# Side-chain replacements in a nanobody against BrxF

The starting design was a 112-residue nanobody modelled against BrxF, a P-loop-containing protein of the Clostridium BREX-3 system.

Target sequence: MTDAVAAAKSKRNKLIIVNTKKVAFEKAIAAIGLDCINLNLLLSEKLLEIPVSKRSRSVDSFIKDLIKSNNMNTLALSNYELLFLPELKQDPMRLFEDLSKERVILIVWEGRYENNSLYYAEPWHREYREYKDLDAIIVQGNI

Starting nanobody: EVQLVESGGGLVQAGGSLRLSCVASGITDSIGKMAWYRQPPGNERDWVATILRALTFYADSVKGRFTVSRDNAKNTLYLQMNSLEPEDTATYYCWDSSNYIWGQGTLVTVSS

Computed backbone of the complex, before any changes:
């Protein structure tokens, strides 16, 4: 974990994707003194305050405000499955890449990682996403 | 390990109502996204409704007739289906995005 954080600091996109179970990720994040930001919780609270028709265009600003309110140089993000909803019109990995330009971003990935690609859901699923050759540090099994 | 078990399916007359349940066994993240899908006979699995916390989303074909809800104390997802039509005939599945698992399905048959 700490080696990946150090390596990420020298990259333009400082994104680290940890392919593991959420509980193990949260434990490891706590062990290095970081808080895990729960995006499903915080973002859903903000979206419930506004009309349905405005939600998709408000997501980016809500997330940026949530991240901006945290002054840590390294942030851990979890519980972000809300962003895969087609109704919100977001590209989660692109969003995380953009956020990682200014600070180190760690995310947990519980899905498949095969052939240097991340997979969310199945190809016939409305939420299916495949991310090939992301500019990110991928950590498996060693956290 | 999380497992999903759907129930509440059956035979109902057009215009009738059914309530489906999906019980999640095991400990899961209470903030997780869950959904209902359906597979009509001989067809692909279609999306019906999604819930994450209090946010709900519906396919156009079921808006105003179906309501998805969740009881976190019982780890149960519900689908209230009203004004049922023969086109609603399908096997209904629940899906948990946090654990990437499907239930085994419950059959709903709507007769005219």
């Amino acid at each position: 974990m700490t080696d990946a954080v150090a390596a990420a600091k020298s990259k333009r996109n400082k994104l680290i994707i940890v392919n593991t179970k959420k509980v193990a990720f949260e434990k490891a994040i706590a062990a290095i003194g970081l808080d895990c930001i729960n995006l499903n919780l915080l973002l859903s609270e903000k979206l419930l305050e506004i009309p349905v028709s405005k939600r998709s265009r408000s997501v980016d600003s809500f997330i940026k405000d949530l991240i901006k309110s945290n002054n840590m140089n390294t942030l851990a993000l979890s519980n972000y499955e809300l962003l895969f909803l087609p109704e919100l019109k977001q590209d989660p990995m692109r969003l995380f890449e953009d956020l990682s330009k200014e600070r180190v971003i760690l995310i947990v990935w519980e899905g498949r990682y095969e052939n240097n690609s991340l997979y969310y859901a199945e190809p016939w699923h409305r939420e299916y996403r495949e991310y090939k050759d992301l500019d990110a540090i991928i950590v498996q099994g060693n956290i | 390990e999380v497992q999903l078990v759907e129930s509440g399916g059956g035979l109902v007359q057009a215009g009738g109502s059914l309530r489906l349940s999906c019980v999640a066994s095991g400990i899961t993240d209470s903030i997780g996204k869950m959904a209902w899908y359906r597979q009509p006979p001989g067809n692909e699995r279609d999306w019906v409704a999604t819930i994450l916390r209090a946010l709900t989303f519906y396919a156009d074909s079921v808006k105003g007739r179906f309501t998805v809800s969740r009881d976190n104390a019982k780890n149960t997802l519900y689908l209230q289906m009203n004004s049922l039509e023969p086109e609603d005939t399908a096997t209904y599945y629940c899906w948990d995005s946090s654990n990437y698992i499907w239930g085994q399905g419950t059959l709903v048959t709507v007769s005219s």

The nanobody's CDR2 loop lay against a largely hydrophobic patch that included the target's Leu48, Leu82 and Leu85. CDR1 supplied charged contacts, while CDR3 and several framework residues met the target's stretch from Tyr120 to Glu127.

All structures and binding effects here were predicted rather than measured, and could be mistaken. Numbering is sequential along each chain, not by an antibody scheme. Each candidate was made from, and compared with, the best design so far, called the incumbent. Replacements were always in the binder, and their contact partners belong to the target.

## L55T

Leu55, in CDR2, packed against the target's Ser44, Leu47, Leu48 and Leu82. The L55T form was predicted to grip the target far less tightly. It had no reliable pose, perhaps because the short, polar threonine could not cover this leucine cluster.

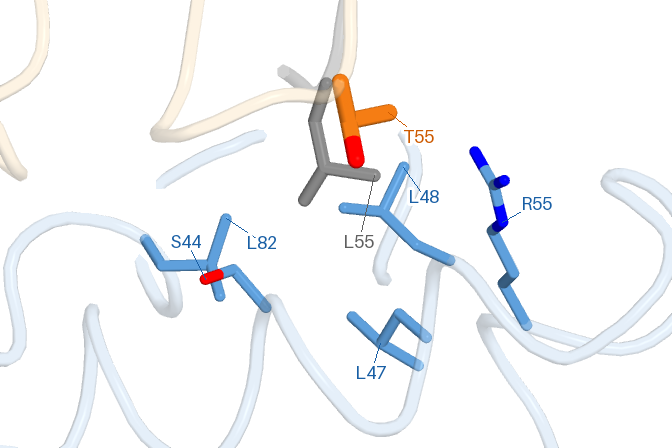
L55T overlaid on the incumbent's pose near Leu47, Leu48 and Leu82, with the old side chain gray, the new one orange and target residues blue. Throughout, dashed lines are the polar contacts of just the one model drawn; the text counts only contacts that most of the models share.

## S98D/Y100E

In CDR3, Ser98 grazed the target's Lys22, Glu81 and Glu110, while Tyr100 rested on Gly111 and Tyr120. This variant's predicted affinity was much lower than the incumbent's. Asp98 sat near the like-charged Glu81, and Glu100 made no lasting contact. Repulsion, lost ring packing or both could have been responsible.

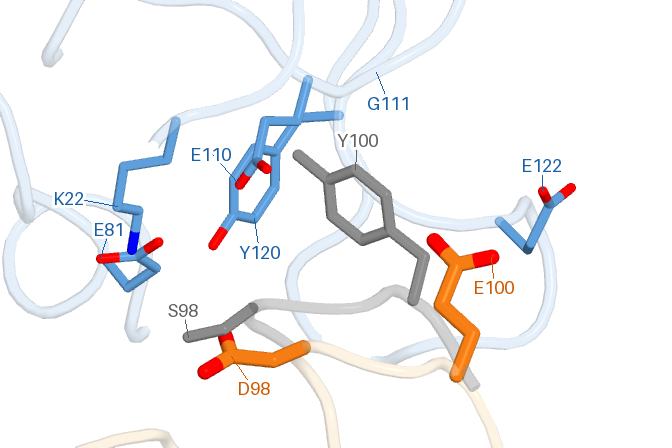
S98D/Y100E near the target's Glu81, Glu110, Gly111 and Tyr120.

## S97Y/Y100R

Ser97 lightly brushed the target's Glu81 and Tyr120, and Tyr100 lay on Gly111 and Tyr120. Following S97Y/Y100R, the complex showed severely impaired binding in the model. No dependable pose emerged. Crowding at 97 and loss of the ring at 100 were both plausible causes.

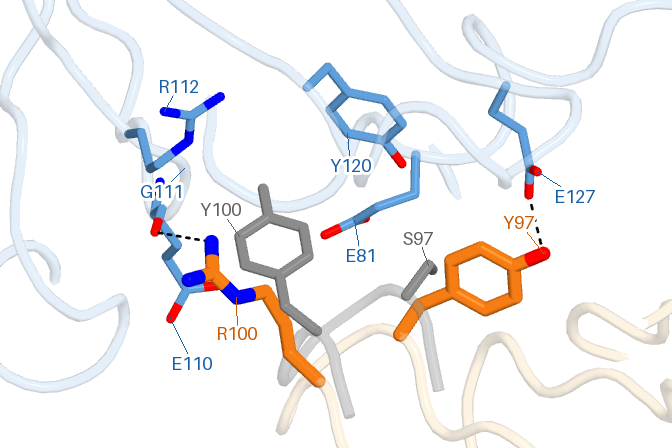
S97Y/Y100R near the target's Glu81, Gly111 and Tyr120.

## K33R

Lys33, in CDR1, formed a salt bridge with the target's Glu127, hydrogen-bonded to Tyr120 and the Glu81 backbone, and packed on Glu81 and Leu85. K33R was predicted to impair binding. Arginine kept all these interactions, so the contacts did not explain the decline; its broader tip may have fitted less comfortably.

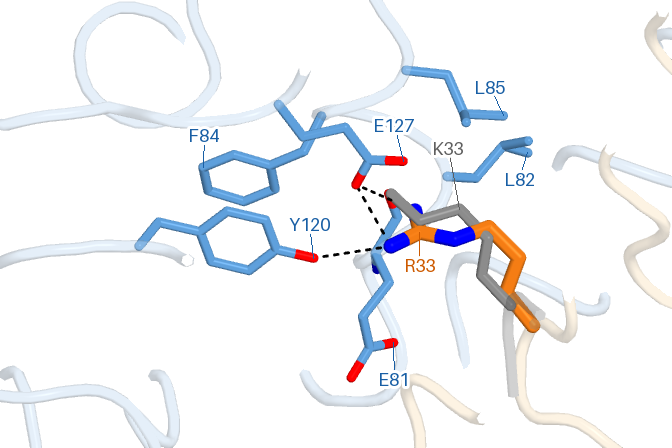
K33R among the target's Glu81, Leu85, Tyr120 and Glu127.

## I31S/L55T

Ile31, in CDR1, leaned on the target's Asn40, and Leu55 covered the leucine cluster. Against the incumbent, I31S/L55T was predicted to leave a far poorer binder. Its pose was uncertain. L55T alone had done the same, so this said little about Ser31.

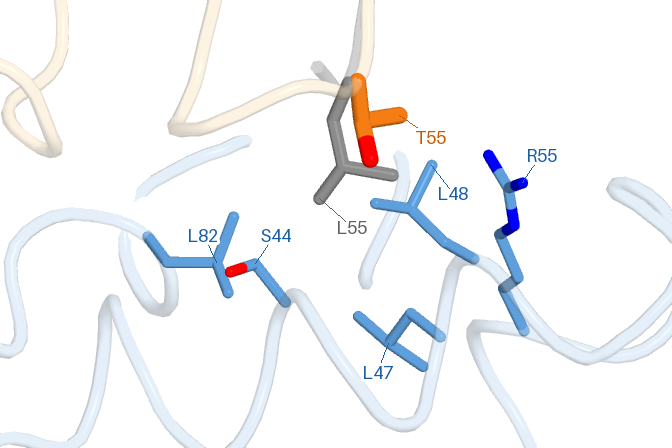
L55T from this pair, overlaid on the incumbent's pose near the target's Leu47, Leu48 and Leu82.

## L52W

Leu52, in CDR2, packed against the target's Asn40 and Leu82. The L52W form was expected to hold the target much more weakly. It found no convincing placement, suggesting that tryptophan was too bulky for the space.

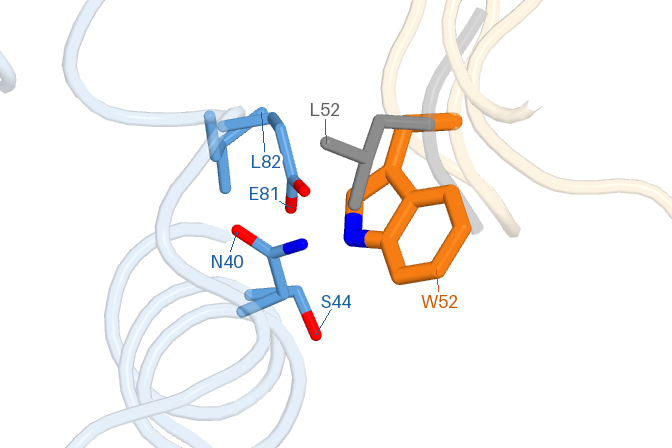
L52W near the target's Asn40, Glu81 and Leu82.

## D29S/I31S

Asp29, in CDR1, formed a salt bridge with the target's Lys22, and Ile31 touched Asn40. The variant's computed affinity was about the same as the incumbent's. Ser29 only skimmed Asn79, while Ser31 made a backbone hydrogen bond with Asn40. Either the lost contacts mattered little or the new bond offset them. The starting design remained the incumbent.

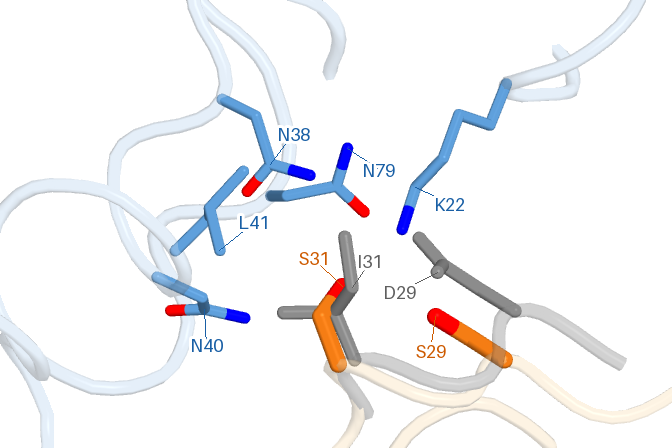
D29S/I31S near the target's Lys22, Asn40 and Asn79.

## I31D/Y100F

Ile31 packed on the target's Asn40, and Tyr100 on Gly111 and Tyr120. Following I31D/Y100F, the modelled complex showed improved binding, and this candidate became the incumbent.

Asp31 hydrogen-bonded to Asn38 and made a backbone hydrogen bond with Asn40. Phe100 kept the ring's contacts and added Ala121. Elsewhere, the binder's Tyr37, Trp95 and Trp102 gained contacts with Arg126, Glu127 and Glu122, respectively. A carboxylate pairs well with an asparagine amide, and phenylalanine preserves packing without a hydroxyl to satisfy, but neither replacement could be credited separately.

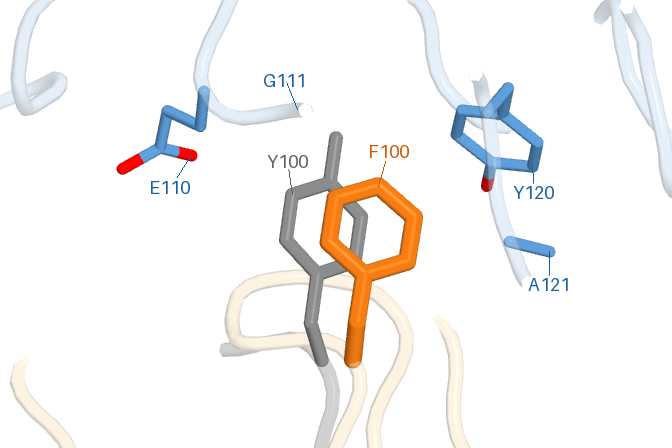
Y100F beside the target's Gly111, Tyr120 and Ala121.

## F57R

Phe57, in CDR2, lay against the target's Leu85 and Glu87. F57R was predicted to impair binding sharply. No trustworthy pose was found, despite the nearby glutamate as a possible charge partner. Hydrophobic cover for Leu85 probably mattered more.

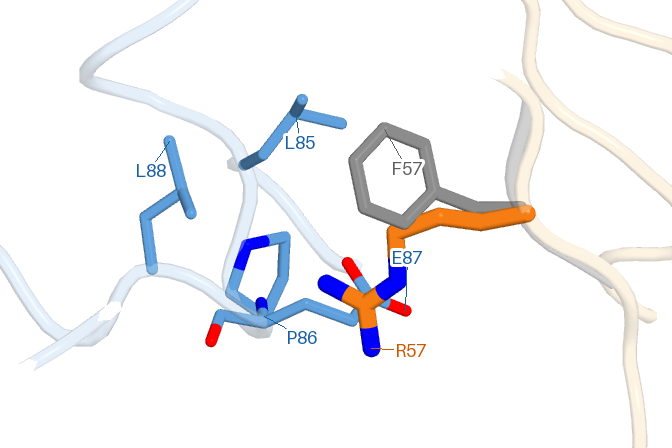
F57R overlaid on the incumbent's pose near the target's Leu85 and Glu87.

## D29R/L52D

Asp29 paired with the target's Lys22 but also sat near the like-charged Glu81; Leu52 touched Asn40 and Leu82. D29R/L52D was predicted to leave the nanobody a much poorer binder. The pose was unresolved. Burying an aspartate against Leu82 could have been costly, as could facing Lys22 with arginine.

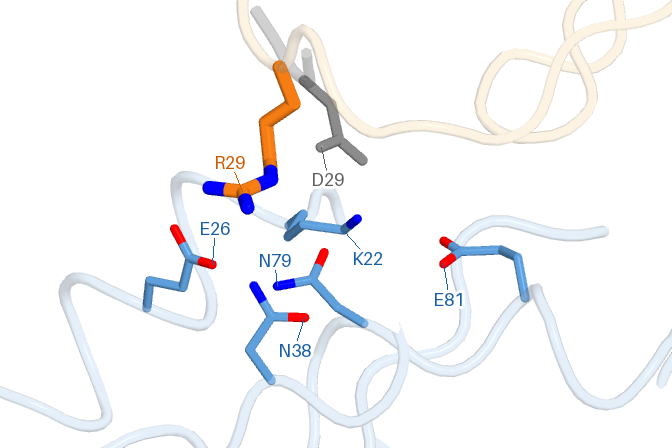
D29R overlaid on the incumbent's pose near the target's Lys22 and Glu81.

## A54R/F57L

In CDR2, Ala54 touched the target's Leu48, and Phe57 covered Leu85 and Glu87. The A54R/F57L form was predicted to grip more tightly and became the incumbent.

Both new residues kept their predecessors' partners, while the binder's Thr50, Trp95 and Trp102 each lost a contact, so the contacts offered no clear explanation. Arginine's aliphatic stem can lie against a leucine, and Leu57 showed that this position could do without a ring, but their contributions were not separated.

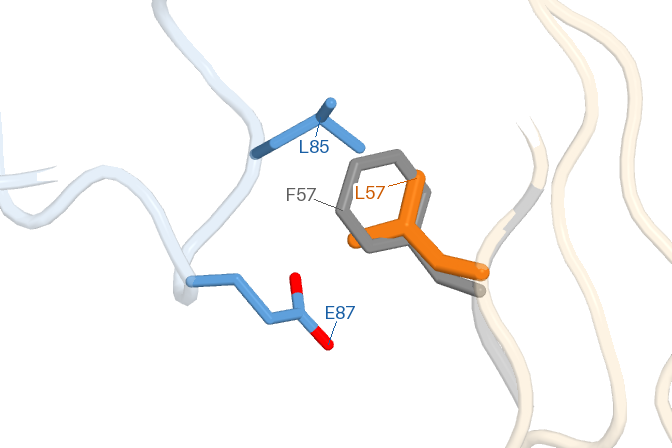
F57L against the target's Leu85 and Glu87.

## L55Y/L57I

Leu55 now packed on the target's Leu48 and Leu82, and Leu57 on Leu85 and Glu87. This variant's predicted affinity was lower than the incumbent's.

Tyr55 reached more widely and hydrogen-bonded to the target's Arg55, but Ile57 retained only Glu87. Contacts shifted elsewhere too: the binder's Trp95 gained some, while Lys33 lost Leu85 and Phe100 lost Gly111. The larger ring or the differently branched isoleucine may have unsettled the fit. Extra contacts at one position did not guarantee a better interface.

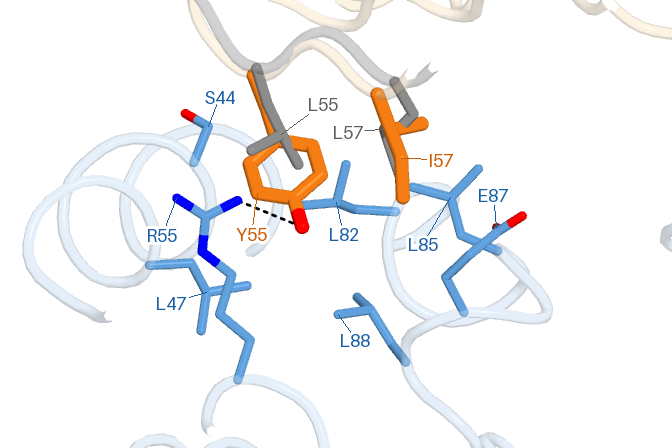
L55Y/L57I near the target's Arg55, Leu82, Leu85 and Glu87.

## S97R/S98V

Ser97 had only glancing contact with the target's Glu81 and Tyr120, as did Ser98 with Glu110. Following S97R/S98V, predicted binding was greatly impaired.

Arg97 hydrogen-bonded to Tyr120 and formed a salt bridge with Glu127, while Val98 remained peripheral. However, the binder's Lys33 lost its bond to the Glu81 backbone, and Trp102 lost Trp124. Arg97 may have competed with Lys33 for the same partners, though Val98 could also have contributed.

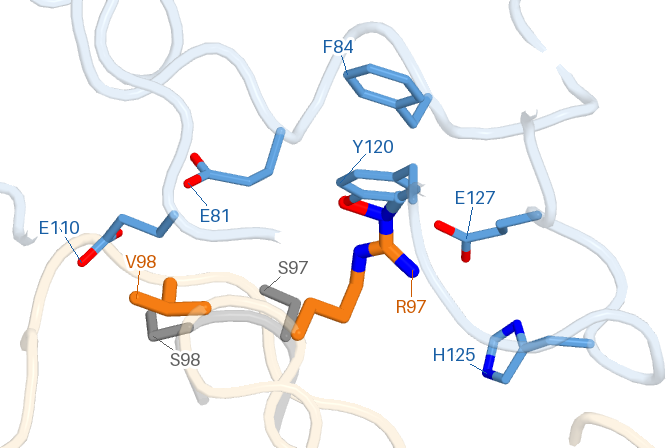
S97R/S98V near the target's Glu81, Glu110, Tyr120 and Glu127.

## S98G/N99Y

In CDR3, Ser98 grazed the target's Glu110, and Asn99 grazed Lys21. S98G/N99Y was expected to weaken binding. Gly98 still only brushed Glu110, and Tyr99 found no stable partner. The contacts explained little, though glycine may have loosened the loop.

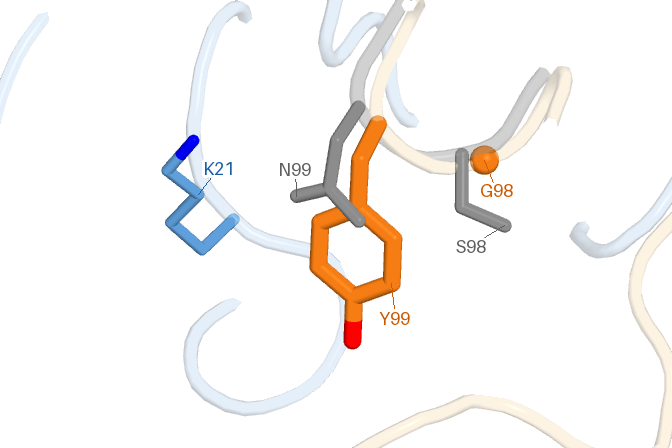
S98G/N99Y near the target's Lys21.

## L52V

Leu52 sat against the target's Asn40 and Leu82. Against the incumbent, L52V was predicted to make a better binder, and it was carried forward.

Valine kept both partners. The binder's Lys33 regained packing on Glu81, Thr50 on Leu85, and Trp102 its hydrogen bond to Glu122. A smaller hydrophobic residue probably let its neighbours settle closer, consistent with the poor predictions for candidates carrying tryptophan or aspartate here.

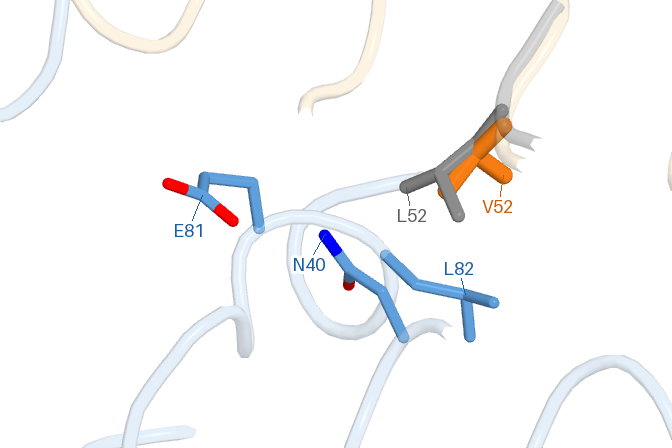
L52V near the target's Asn40, Glu81 and Leu82.

## K33W/R54W

Lys33 held its network with the target's Glu81, Leu85, Tyr120 and Glu127, and Arg54 rested on Leu48. The K33W/R54W form was computed to grip far less tightly. It had no credible pose. Tryptophan could not reproduce lysine's salt bridge, a likely cost, although Trp54 was never tested alone.

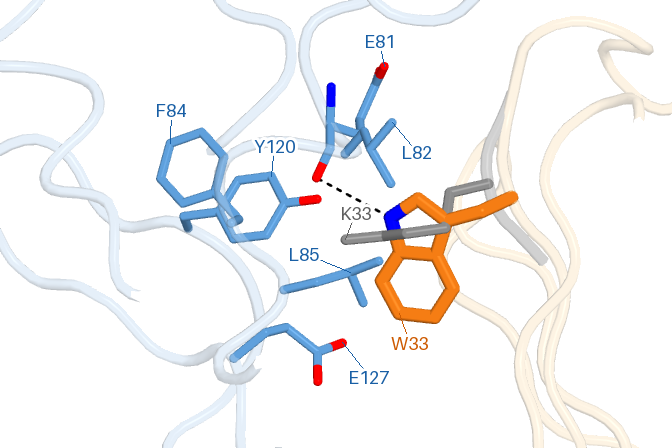
K33W among the target's Glu81, Leu85, Tyr120 and Glu127.

## S97T

Ser97 lay at the edge of the target's Glu81 and Tyr120. The S97T variant's predicted affinity was far below the incumbent's.

Threonine made the same faint contacts, yet the binder's Arg45 lost Trp124, Phe100 lost Gly111, and Trp102 lost its bond to Glu122. One extra methyl group may have shifted CDR3. Every candidate that enlarged this residue fared much worse, suggesting little spare room.

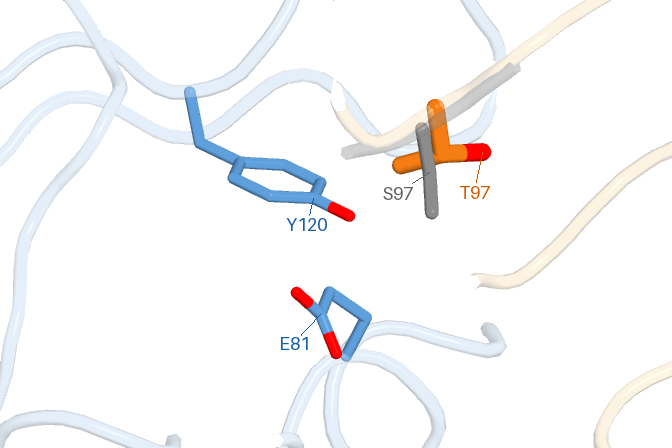
S97T beside the target's Glu81 and Tyr120.

## D29S

Asp29 still bridged to the target's Lys22 while lying close to Glu81. D29S was predicted to make essentially no difference to binding, and the incumbent stayed. Serine only grazed Lys22 and Asn79. Losing an attraction and a repulsion together may have roughly cancelled out.

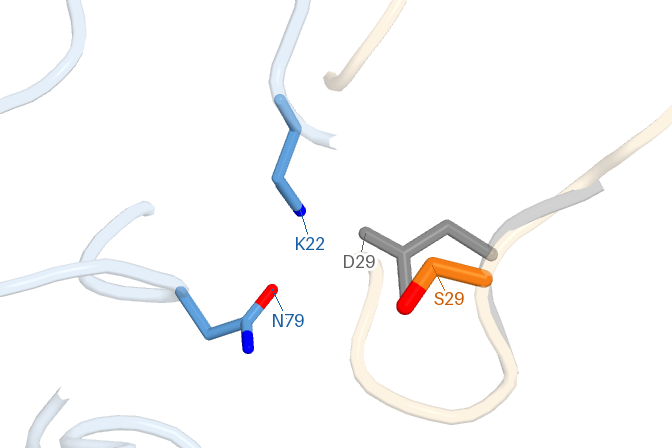
D29S near the target's Lys22 and Asn79.

## The resulting design

The best design overall carried I31D/L52V/A54R/F57L/Y100F. It had a confidently modelled interface and was predicted to bind far better than the starting nanobody.

Final nanobody: EVQLVESGGGLVQAGGSLRLSCVASGITDSDGKMAWYRQPPGNERDWVATIVRRLTLYADSVKGRFTVSRDNAKNTLYLQMNSLEPEDTATYYCWDSSNFIWGQGTLVTVSS

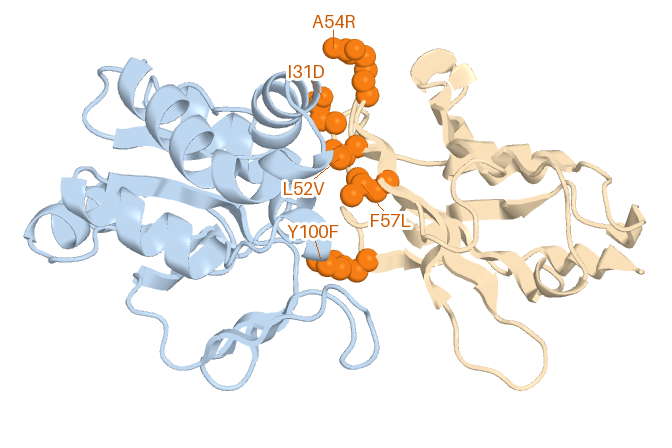
The final complex, with the target pale blue, the binder pale orange and the side chains that differ from the start as orange spheres.

## What this target wants from a binder

The predictions favored moderately sized hydrophobic side chains in CDR2: valine at 52 against the target's Leu82, leucine at 55 against Leu48 and Leu82, and leucine at 57 against Leu85. They also favored lysine at 33, linking the target's Glu81, Tyr120 and Glu127, and a small serine at 97.

Aspartate at 31 beside the target's Asn38, arginine at 54 on Leu48 and phenylalanine at 100 on Tyr120 belonged to the preferred design, but each arrived in a pair. The binder's Tyr37, Arg45, Trp47, Trp95 and Trp102 cradled the target's Trp124 to Arg126 and were never varied. The salt bridge at 29 appeared dispensable.

The predictions disfavored bulk at 52 or 97, threonine at 55, and arginine at 33 or 57. Less directly, they argued against charge at 52 or 100, and against adding contacts at the expense of the network around the binder's Lys33.